The starting design was a 121-residue nanobody (VHH) modelled against a DUF302 domain-containing protein from Acidithiobacillus. Every structure and every judgement about binding here came from computation, not measurement.

Target sequence, possibly one domain of the protein: MDNSLLAGLFHWYSPYDVAQTARQLEDALKVQGFTIFTHFDHSRAAQEVGYQMLPTEVLVFGNPKGGTPLMLAAPTLAIDLPSKILIRQDKNLTVEVFFNRRALK

Starting nanobody: QVQLQESGGGLVQAGGSLRLSCAASGRISSIIVMGWYRQAPGKERELVATIFANGNTYYADSVRGRFTIARDNAKNTVYLQMNSLNPEDTAVYYCNAFTIDYSGLDADEYWGQGTQVTVSS

In silico complex, binder last:
Amino acid sequence: MDNSLLAGLFHWYSPYDVAQTARQLEDALKVQGFTIFTHFDHSRAAQEVGYQMLPTEVLVFGNPKGGTPLMLAAPTLAIDLPSKILIRQDKNLTVEVFFNRRALK
Amino acid sequence: QVQLQESGGGLVQAGGSLRLSCAASGRISSIIVMGWYRQAPGKERELVATIFANGNTYYADSVRGRFTIARDNAKNTVYLQMNSLNPEDTAVYYCNAFTIDYSGLDADEYWGQGTQVTVSS
Repeated sequence: MDNSLLAGLFHWYSPYDVAQTARQLEDALKVQGFTIFTHFDHSRAAQEVGYQMLPTEVLVFGNPKGGTPLMLAAPTLAIDLPSKILIRQDKNLTVEVFFNRRALK
Repeated sequence: QVQLQESGGGLVQAGGSLRLSCAASGRISSIIVMGWYRQAPGKERELVATIFANGNTYYADSVRGRFTIARDNAKNTVYLQMNSLNPEDTAVYYCNAFTIDYSGLDADEYWGQGTQVTVSS
């Protein structure tokens, strides 16, 4: 998949598997002052309804101190908060981390 | 915004040691992961070592046991201690940082300019 067609999508390659990547990012985000609100395991959810999906997880995180001033300036950003990181394995077993990059208006 | 400056490269004989430094400046609290990559002539850039903001580390198999990545938070500097060097370690070494800003909305990747390491036989 060529993510260059998804404007504003940032990605980084991880040397760990998906689960360990999620754990490392979770702990690193906490050190930097973020709260981890929840995470989703899409591959587990897919398996429960009869599909196979390569490992795919989403972390949901945020910091009201950083997010609130942005929503005061541009209220419609509320639909995009809290922030999300996608961690997924591709067909080549490469683990990628994706993040939607948004500029303030 | 983050700026990265590498130093410590040079010429060393096989079996020797070098310590690379990567000084980070700017919005350093946004750094989630830092790492060292290397690129030898005619080869693709490859990961050497990483250090997460929580202190956890990773090493490529080719350097495990010989290289150590460490962070000095007081100086905002990441080090790569390279021991038992061999000619295959000859490359330009680049420092890299993955950042997420305080708002949580912007992620970026930053690279230093690189420092040459040459290991003679």

Residues are numbered sequentially along each chain, not by an antibody scheme. The binder's CDR1 touched target Gln32, while CDR2 lay against the target helix bearing Gln24, Asp27 and Ala28 and reached nearby Trp12 and Tyr16. CDR3 spread over a largely hydrophobic target surface that included Phe10, Phe34, Phe61, Leu70, Leu81 and Phe99. Each step altered the best design so far, called the template. Target residues are marked as such, and all others belong to the binder.

## Step 1: Positions 32 and 101

Ile32 in CDR1, which rested against target Gln32, was changed to Phe, and Asp101 in CDR3, which grazed target Phe34, to Pro. What the pair did, basically, was reduce predicted binding, so the template stayed.

Phe32 reached target Leu25, Ala28, Leu29 and Phe99, while Pro101 remained peripheral. Elsewhere some contacts formed, but Phe52 lost target Tyr16 and Gln24, and framework Leu47 lost target Pro15. Accommodating the ring may have shifted the binder, though the proline could also have contributed.

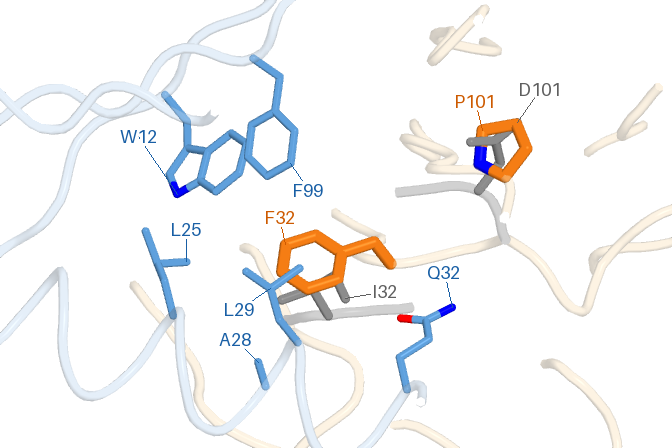
Ile32 to Phe and Asp101 to Pro near target Leu25, Ala28, Leu29 and Phe99, with old side chains gray, new ones orange and target residues blue. Only one of the repeated predictions is pictured each time, with dashes for its possible hydrogen bonds; the text follows the consensus of the predictions, so the two can differ.

## Step 2: Positions 100 and 109

In CDR3, Ile100 was changed to Thr and Glu109 to Asp. They had lain against target Phe34 and Phe61, and target Phe10, respectively. Predicted affinity for the target worsened greatly, and both changes were dropped.

The binder could no longer be placed reliably. A smaller, polar threonine plausibly suited the aromatic patch poorly, but the shortening at 109 may have shared the blame.

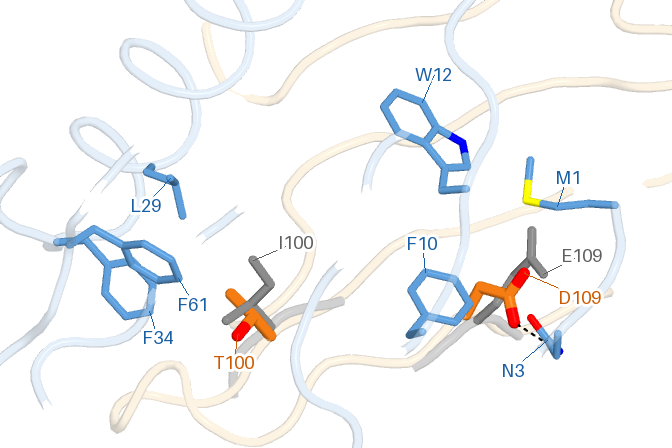
Ile100 to Thr and Glu109 to Asp, with target Phe10, Phe34 and Phe61.

## Step 3: Positions 105 and 106

Leu105, a CDR3 residue touching target Leu70 and Leu81, became Arg. Asp106, only loosely near target Phe99 and Arg101 through Ala103, became Met. Computed binding was about flat against the template, which was retained.

Arg105 kept both leucine contacts and added target Leu77, while Met106 just brushed target Phe99. Arginine's long hydrocarbon stem probably stood in for leucine.

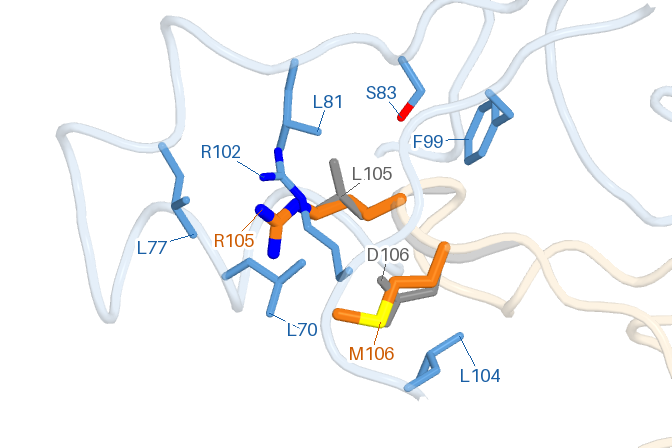
Leu105 to Arg and Asp106 to Met, with target Leu70, Leu77, Leu81 and Phe99.

## Step 4: Positions 98 and 103

Two CDR3 residues were replaced: Phe98, against target Phe10, by Ile, and Ser103, against target Gly66 and Leu70, by Asn. The modelled binder appeared to bind about as tightly, and neither change was kept.

Ile98 touched target Phe10 and Trp12, whereas Asn103 held only target Gly66. New backbone hydrogen bonds to target Asn63 and Arg101 came with lost packing elsewhere, so gains and losses may have cancelled.

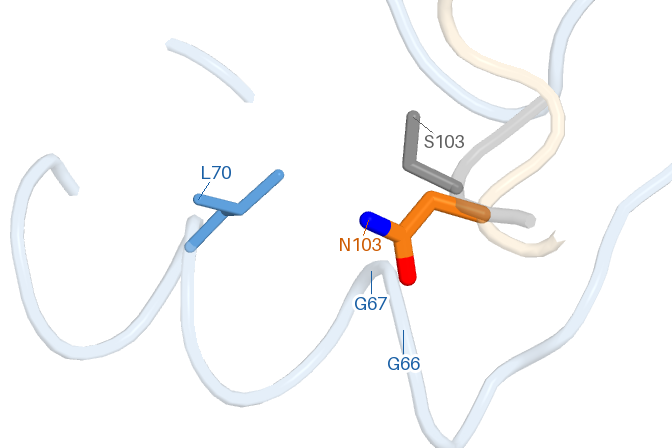
Ser103 to Asn beside target Gly66, Gly67 and Leu70.

## Step 5: Positions 102 and 104

Tyr102, which covered target Asn63, Lys65 and Gly66, was changed to Thr. Gly104, whose backbone hydrogen-bonded to target Ser83, was changed to Glu. This CDR3 pair seemed roughly neutral in the prediction, leaving the template in place.

Thr102 made only faint contact. Glu104 preserved the backbone bond, met target Phe34 and Gly62, and hydrogen-bonded to the backbone of target Asn63. It may have compensated for the ring, or the ring may have mattered little.

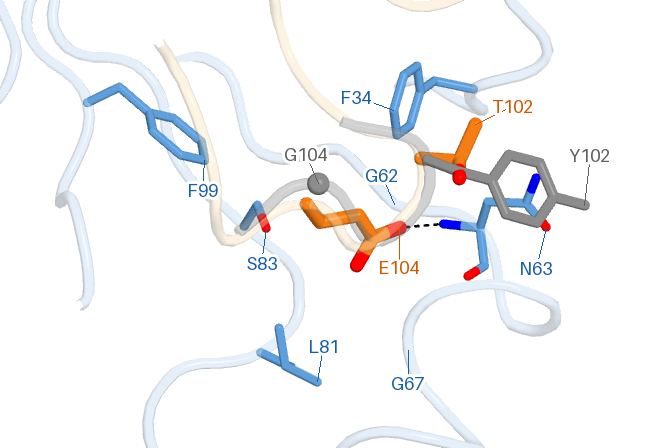
Gly104 to Glu and Tyr102 to Thr, with target Phe34, Gly62, Asn63 and Ser83.

## Step 6: Positions 52 and 104

Phe52 in CDR2, nestled among target Trp12, Tyr16, Gln24 and Ala28, became Asn, and Gly104, backbone-bonded to target Ser83, became Lys. Their effect was to reduce expected binding sharply, and they were discarded.

No dependable arrangement of the complex emerged. Since position 104 had already accepted a long side chain, losing the well-surrounded Phe52 ring was the likelier cause, although lysine's positive charge could not be ruled out.

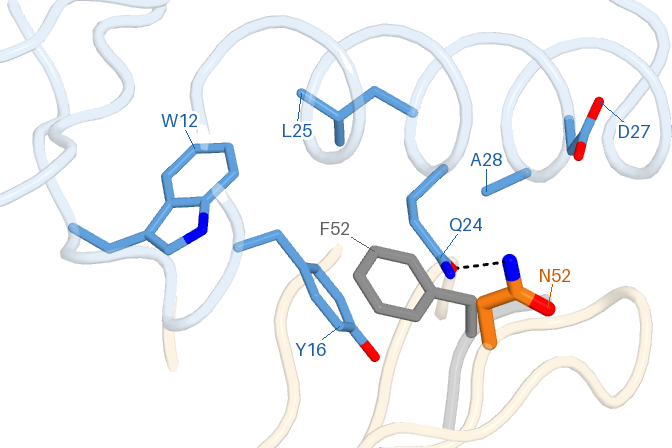
Phe52 to Asn among target Trp12, Tyr16, Gln24 and Ala28.

## Step 7: Positions 31 and 107

Ile31 in CDR1, whose backbone bonded to target Gln32, was changed to Leu. Ala107 in CDR3, tucked against target Phe10 and Phe99, was changed to Tyr. Predicted affinity worsened, so the template stood.

Leu31 lost the hydrogen bond, though Ser30 gained one to the same target glutamine. Tyr107 contacted target Phe61, Phe99 and Asn100 but left target Phe10. The ring may have been too bulky for the alanine's niche, but its effect was not isolated.

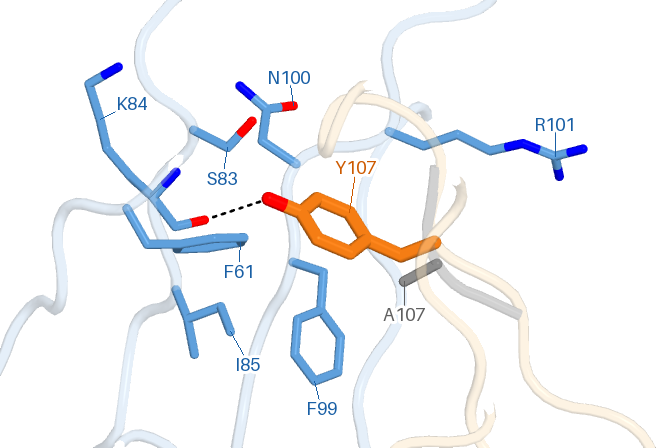
Ala107 to Tyr near target Phe61, Phe99 and Asn100.

## Step 8: Positions 29 and 107

Ser29 in CDR1, at the fringe of target Gln32, became Gly, and Ala107, against target Phe10 and Phe99, became Thr. Computed binding was down relative to the template, and the pair was set aside.

Gly29 made no lasting contact. Thr107 kept target Phe99 and hydrogen-bonded to the backbone of target Asn100 but, like tyrosine, lost target Phe10. That shared loss suggested alanine fitted better, although glycine might also have loosened CDR1.

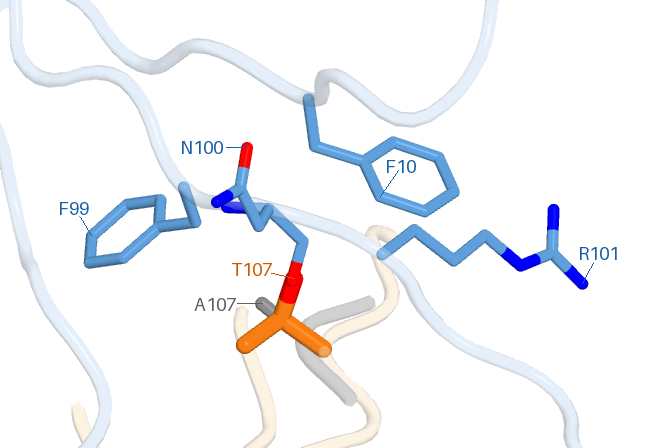
Ser29 to Gly was paired with the change shown here, Ala107 to Thr, beside target Phe10, Phe99 and Asn100.

## Step 9: Position 100

Ile100, against target Phe34 and Phe61, was changed to Trp on its own. The binder was predicted to hold the target less tightly, so isoleucine stayed.

The model gave no trustworthy placement from which to read contacts. Together with the threonine variant, this suggested a site wanting a medium-sized hydrophobic side chain, with tryptophan probably too large.

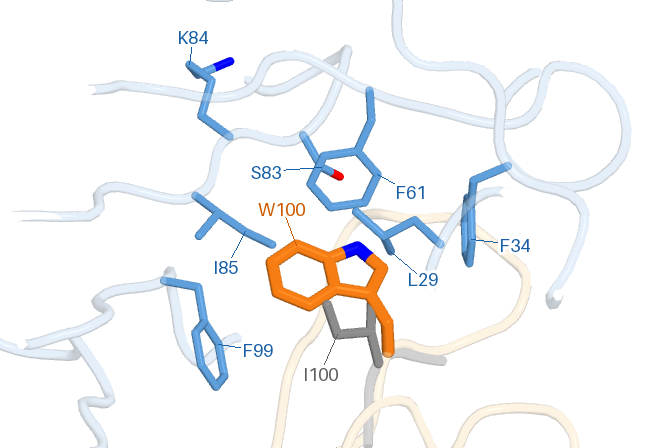
Ile100 to Trp among target Leu29, Phe34, Phe61 and Phe99.

## Step 10: Position 57

Thr57 in CDR2, which hydrogen-bonded to target Tyr16 through its backbone, became Arg. The change seemed neutral for modelled binding and was not adopted.

Arg57 made the same bond. A main-chain contact can survive very different side chains, which likely explained the indifference.

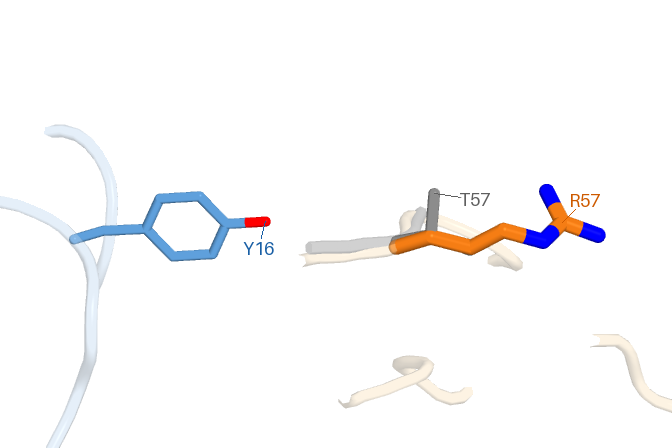
Thr57 to Arg next to target Tyr16.

## Step 11: Position 106, a shorter side chain

Asp106, lightly touching target Phe99 and Arg101 through Ala103, was changed to Ala. This essentially left predicted binding as it was, and the template was unchanged.

Ala106 skimmed target Phe99 and Arg102. Despite the nearby target arginines, the negative charge apparently contributed little.

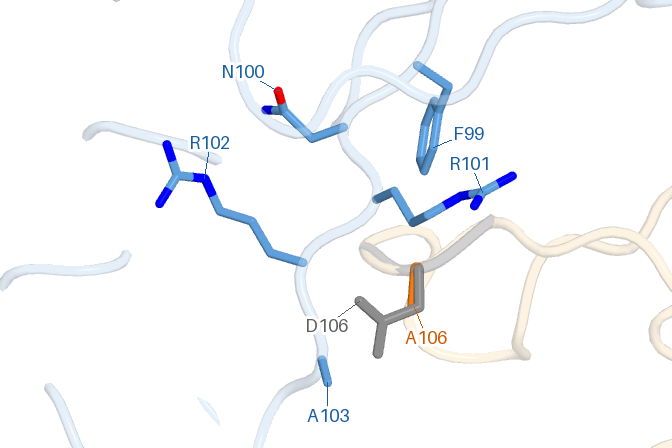
Asp106 to Ala near target Phe99, Arg101 and Arg102.

## Step 12: Position 106, a longer side chain

The same loosely engaged Asp106 became Glu, keeping the charge and extending its reach. Expected affinity was roughly maintained, and aspartate remained.

Glu106 only grazed target Phe99 and Arg101, forming no salt bridge. With methionine, alanine and glutamate all tolerated, this looked like a permissive edge position.

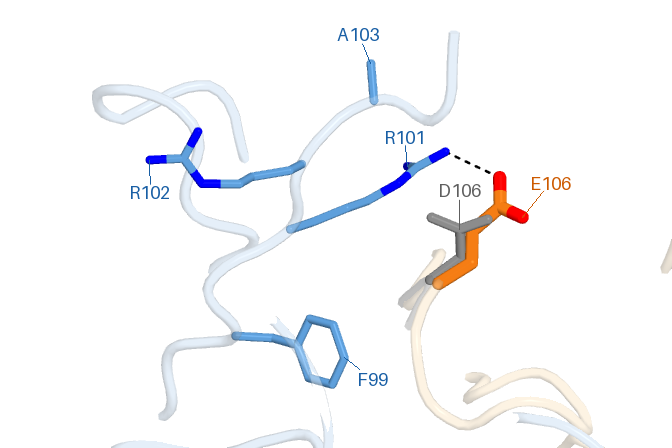
Asp106 to Glu near target Phe99, Arg101 and Arg102.

## Step 13: Positions 32 and 101 again

Ile32, against target Gln32, was again changed to Phe, this time with Asp101, marginally touching target Phe34, changed to Tyr. Computed binding fell far below the template's, and both were rejected.

The complex could not be modelled with confidence. Both Phe32 designs had lost ground, casting suspicion on the ring, but both also removed Asp101, which might have helped shape CDR3.

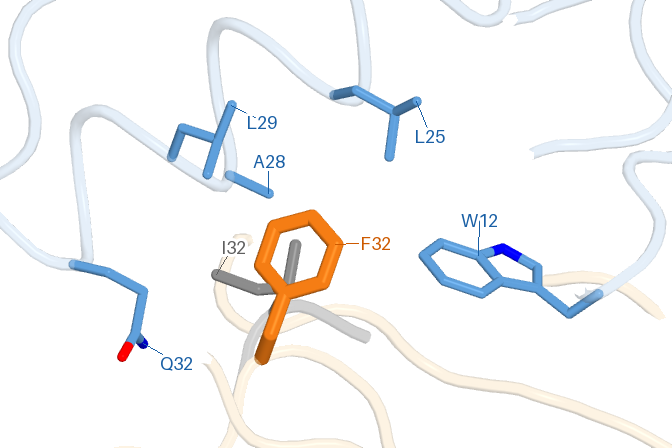
Ile32 to Phe by target Leu25, Ala28, Leu29 and Gln32.

## Step 14: Position 29

Ser29, in glancing contact with target Gln32, became Lys. In the model, the binder appeared to bind about as tightly, so serine was retained.

Lys29 was no more engaged than serine had been. This position probably lay too far out for extra length or charge to help.

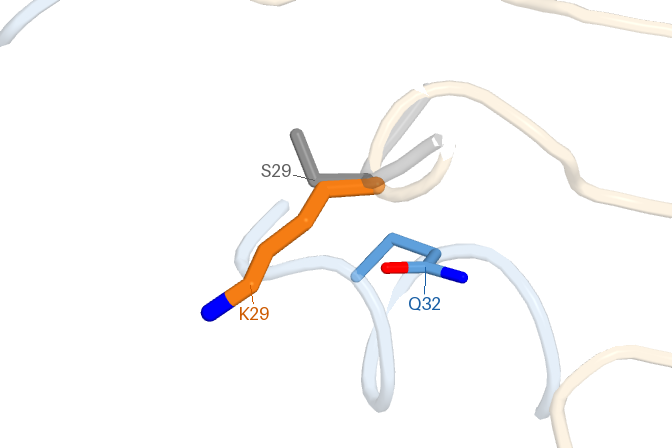
Ser29 to Lys near target Gln32.

## Step 15: Positions 54 and 57

In CDR2, Asn54, which leaned on target Asp27, was changed to Gln, and Thr57, backbone-bonded to target Tyr16, to Ala. The pair seemed to help predicted binding and became the new template.

Gln54 hydrogen-bonded to both the side chain and backbone of target Gln24 and lay against target Asp27 and Ala28. Ala57 kept its backbone bond, while Ser103 lost target Leu70. Glutamine's extra reach along the helix was a plausible explanation, though the two changes were not separated.

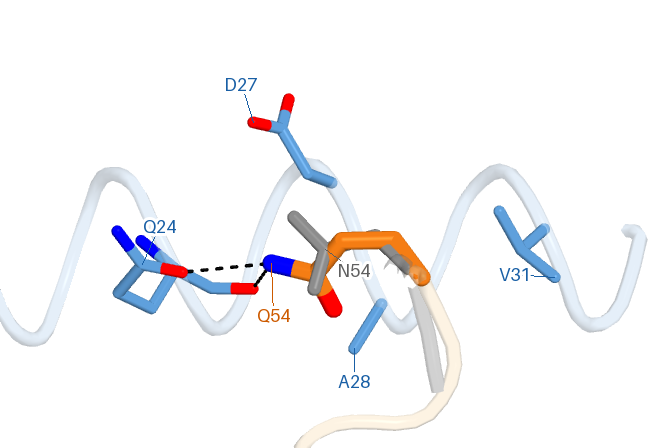
Asn54 to Gln along target Gln24, Asp27, Ala28 and Val31.

## Step 16: Position 54

The new Gln54, engaged with target Gln24, Asp27 and Ala28, was changed to His. What this did was boost predicted binding further, and His54 joined Ala57 in the template.

His54 hydrogen-bonded to target Gln24 and the backbone of target Ala28, and it covered target Gln24, Asp27, Ala28 and Val31. The gain came despite the loss of hydrogen bonds from Ile31 to target Gln32 and from Asn56 to target Gln24. A flat ring able to both donate and accept hydrogen bonds likely suited this partly polar, partly hydrophobic helix face.

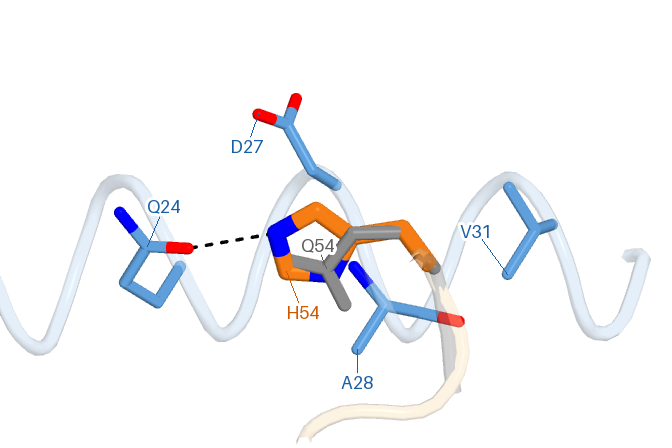
Gln54 to His along target Gln24, Asp27, Ala28 and Val31.

## Step 17: Positions 102 and 108

Tyr102, lying on target Asn63, Lys65 and Gly66 and now backbone-bonded to that asparagine, became Glu. Asp108 became Tyr; it had formed a salt bridge with target Arg101 at the start but now only brushed target Phe10. Modelled affinity was about maintained, and neither was carried forward.

Both new residues made only slight contact, and Ile31 regained its bond to target Gln32. As in step 5, removing Tyr102 brought no clear penalty, suggesting its contacts were dispensable.

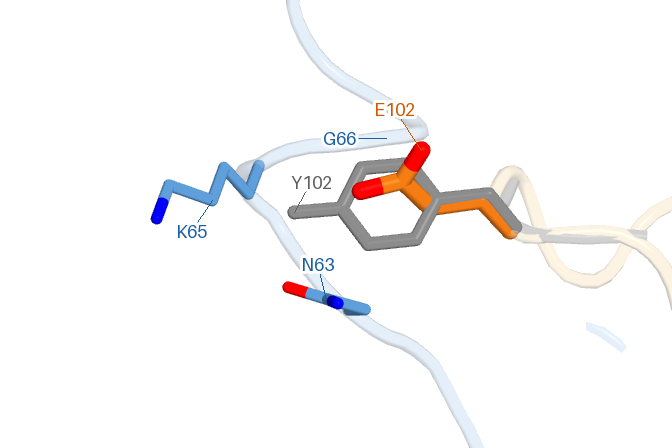
Tyr102 to Glu beside target Asn63, Lys65 and Gly66.

## Step 18: Position 105

Leu105, by now against target Leu81 and Arg102, was changed to Gln. Computed binding was roughly level with the template, which kept leucine.

Gln105 instead touched target Leu70 and hydrogen-bonded to target Ser83. As with arginine, a polar side chain with a hydrocarbon stem seemed an adequate substitute.

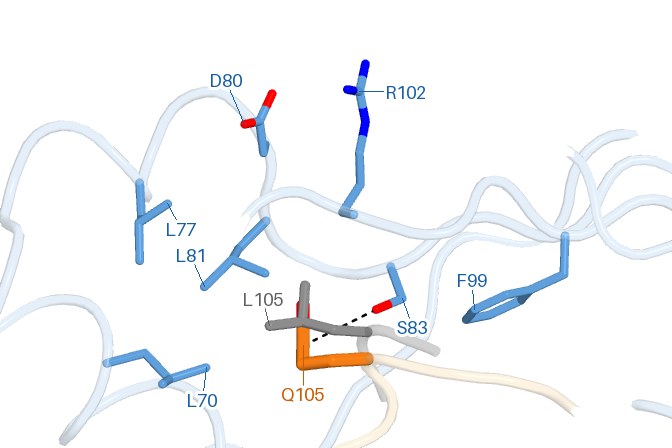
Leu105 to Gln among target Leu70, Leu81, Ser83 and Arg102.

## The resulting design

The best design was the template from step 16, carrying Asn54 to His and Thr57 to Ala. It was predicted to bind far better than the start, with moderate confidence in the modelled interface.

Final sequence: QVQLQESGGGLVQAGGSLRLSCAASGRISSIIVMGWYRQAPGKERELVATIFAHGNAYYADSVRGRFTIARDNAKNTVYLQMNSLNPEDTAVYYCNAFTIDYSGLDADEYWGQGTQVTVSS

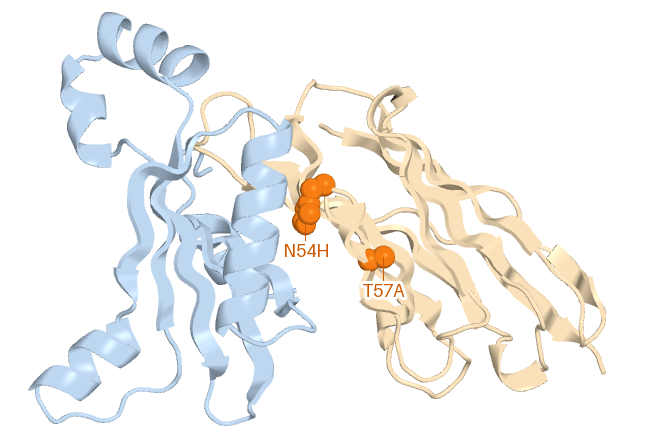
The whole final complex, with the target pale blue, the binder pale orange and the changed side chains, His54 and Ala57, as orange spheres.

## What this target wants

The predictions favored a compact, hydrogen-bonding ring at binder position 54, spanning the target helix from Gln24 to Val31. They also favored keeping a medium-sized hydrophobic residue at 100, against target Phe34, Phe61 and Phe99. Less directly, because the evidence came from paired changes, they supported aromatic Phe52 by target Trp12 and Tyr16, small Ala107 by target Phe10 and Phe99, and Ile32 together with Asp101.

Positions 57 and 104 supplied backbone hydrogen bonds, to target Tyr16 and Ser83, that survived side-chain replacement in several designs. Positions 102, 105 and 106 tolerated varied chemistry without a predicted gain, and 29 accepted lysine. The predictions argued against tryptophan at 100 and, more tentatively, against extra bulk at 32 or 107 and small polar residues at 52 or 100.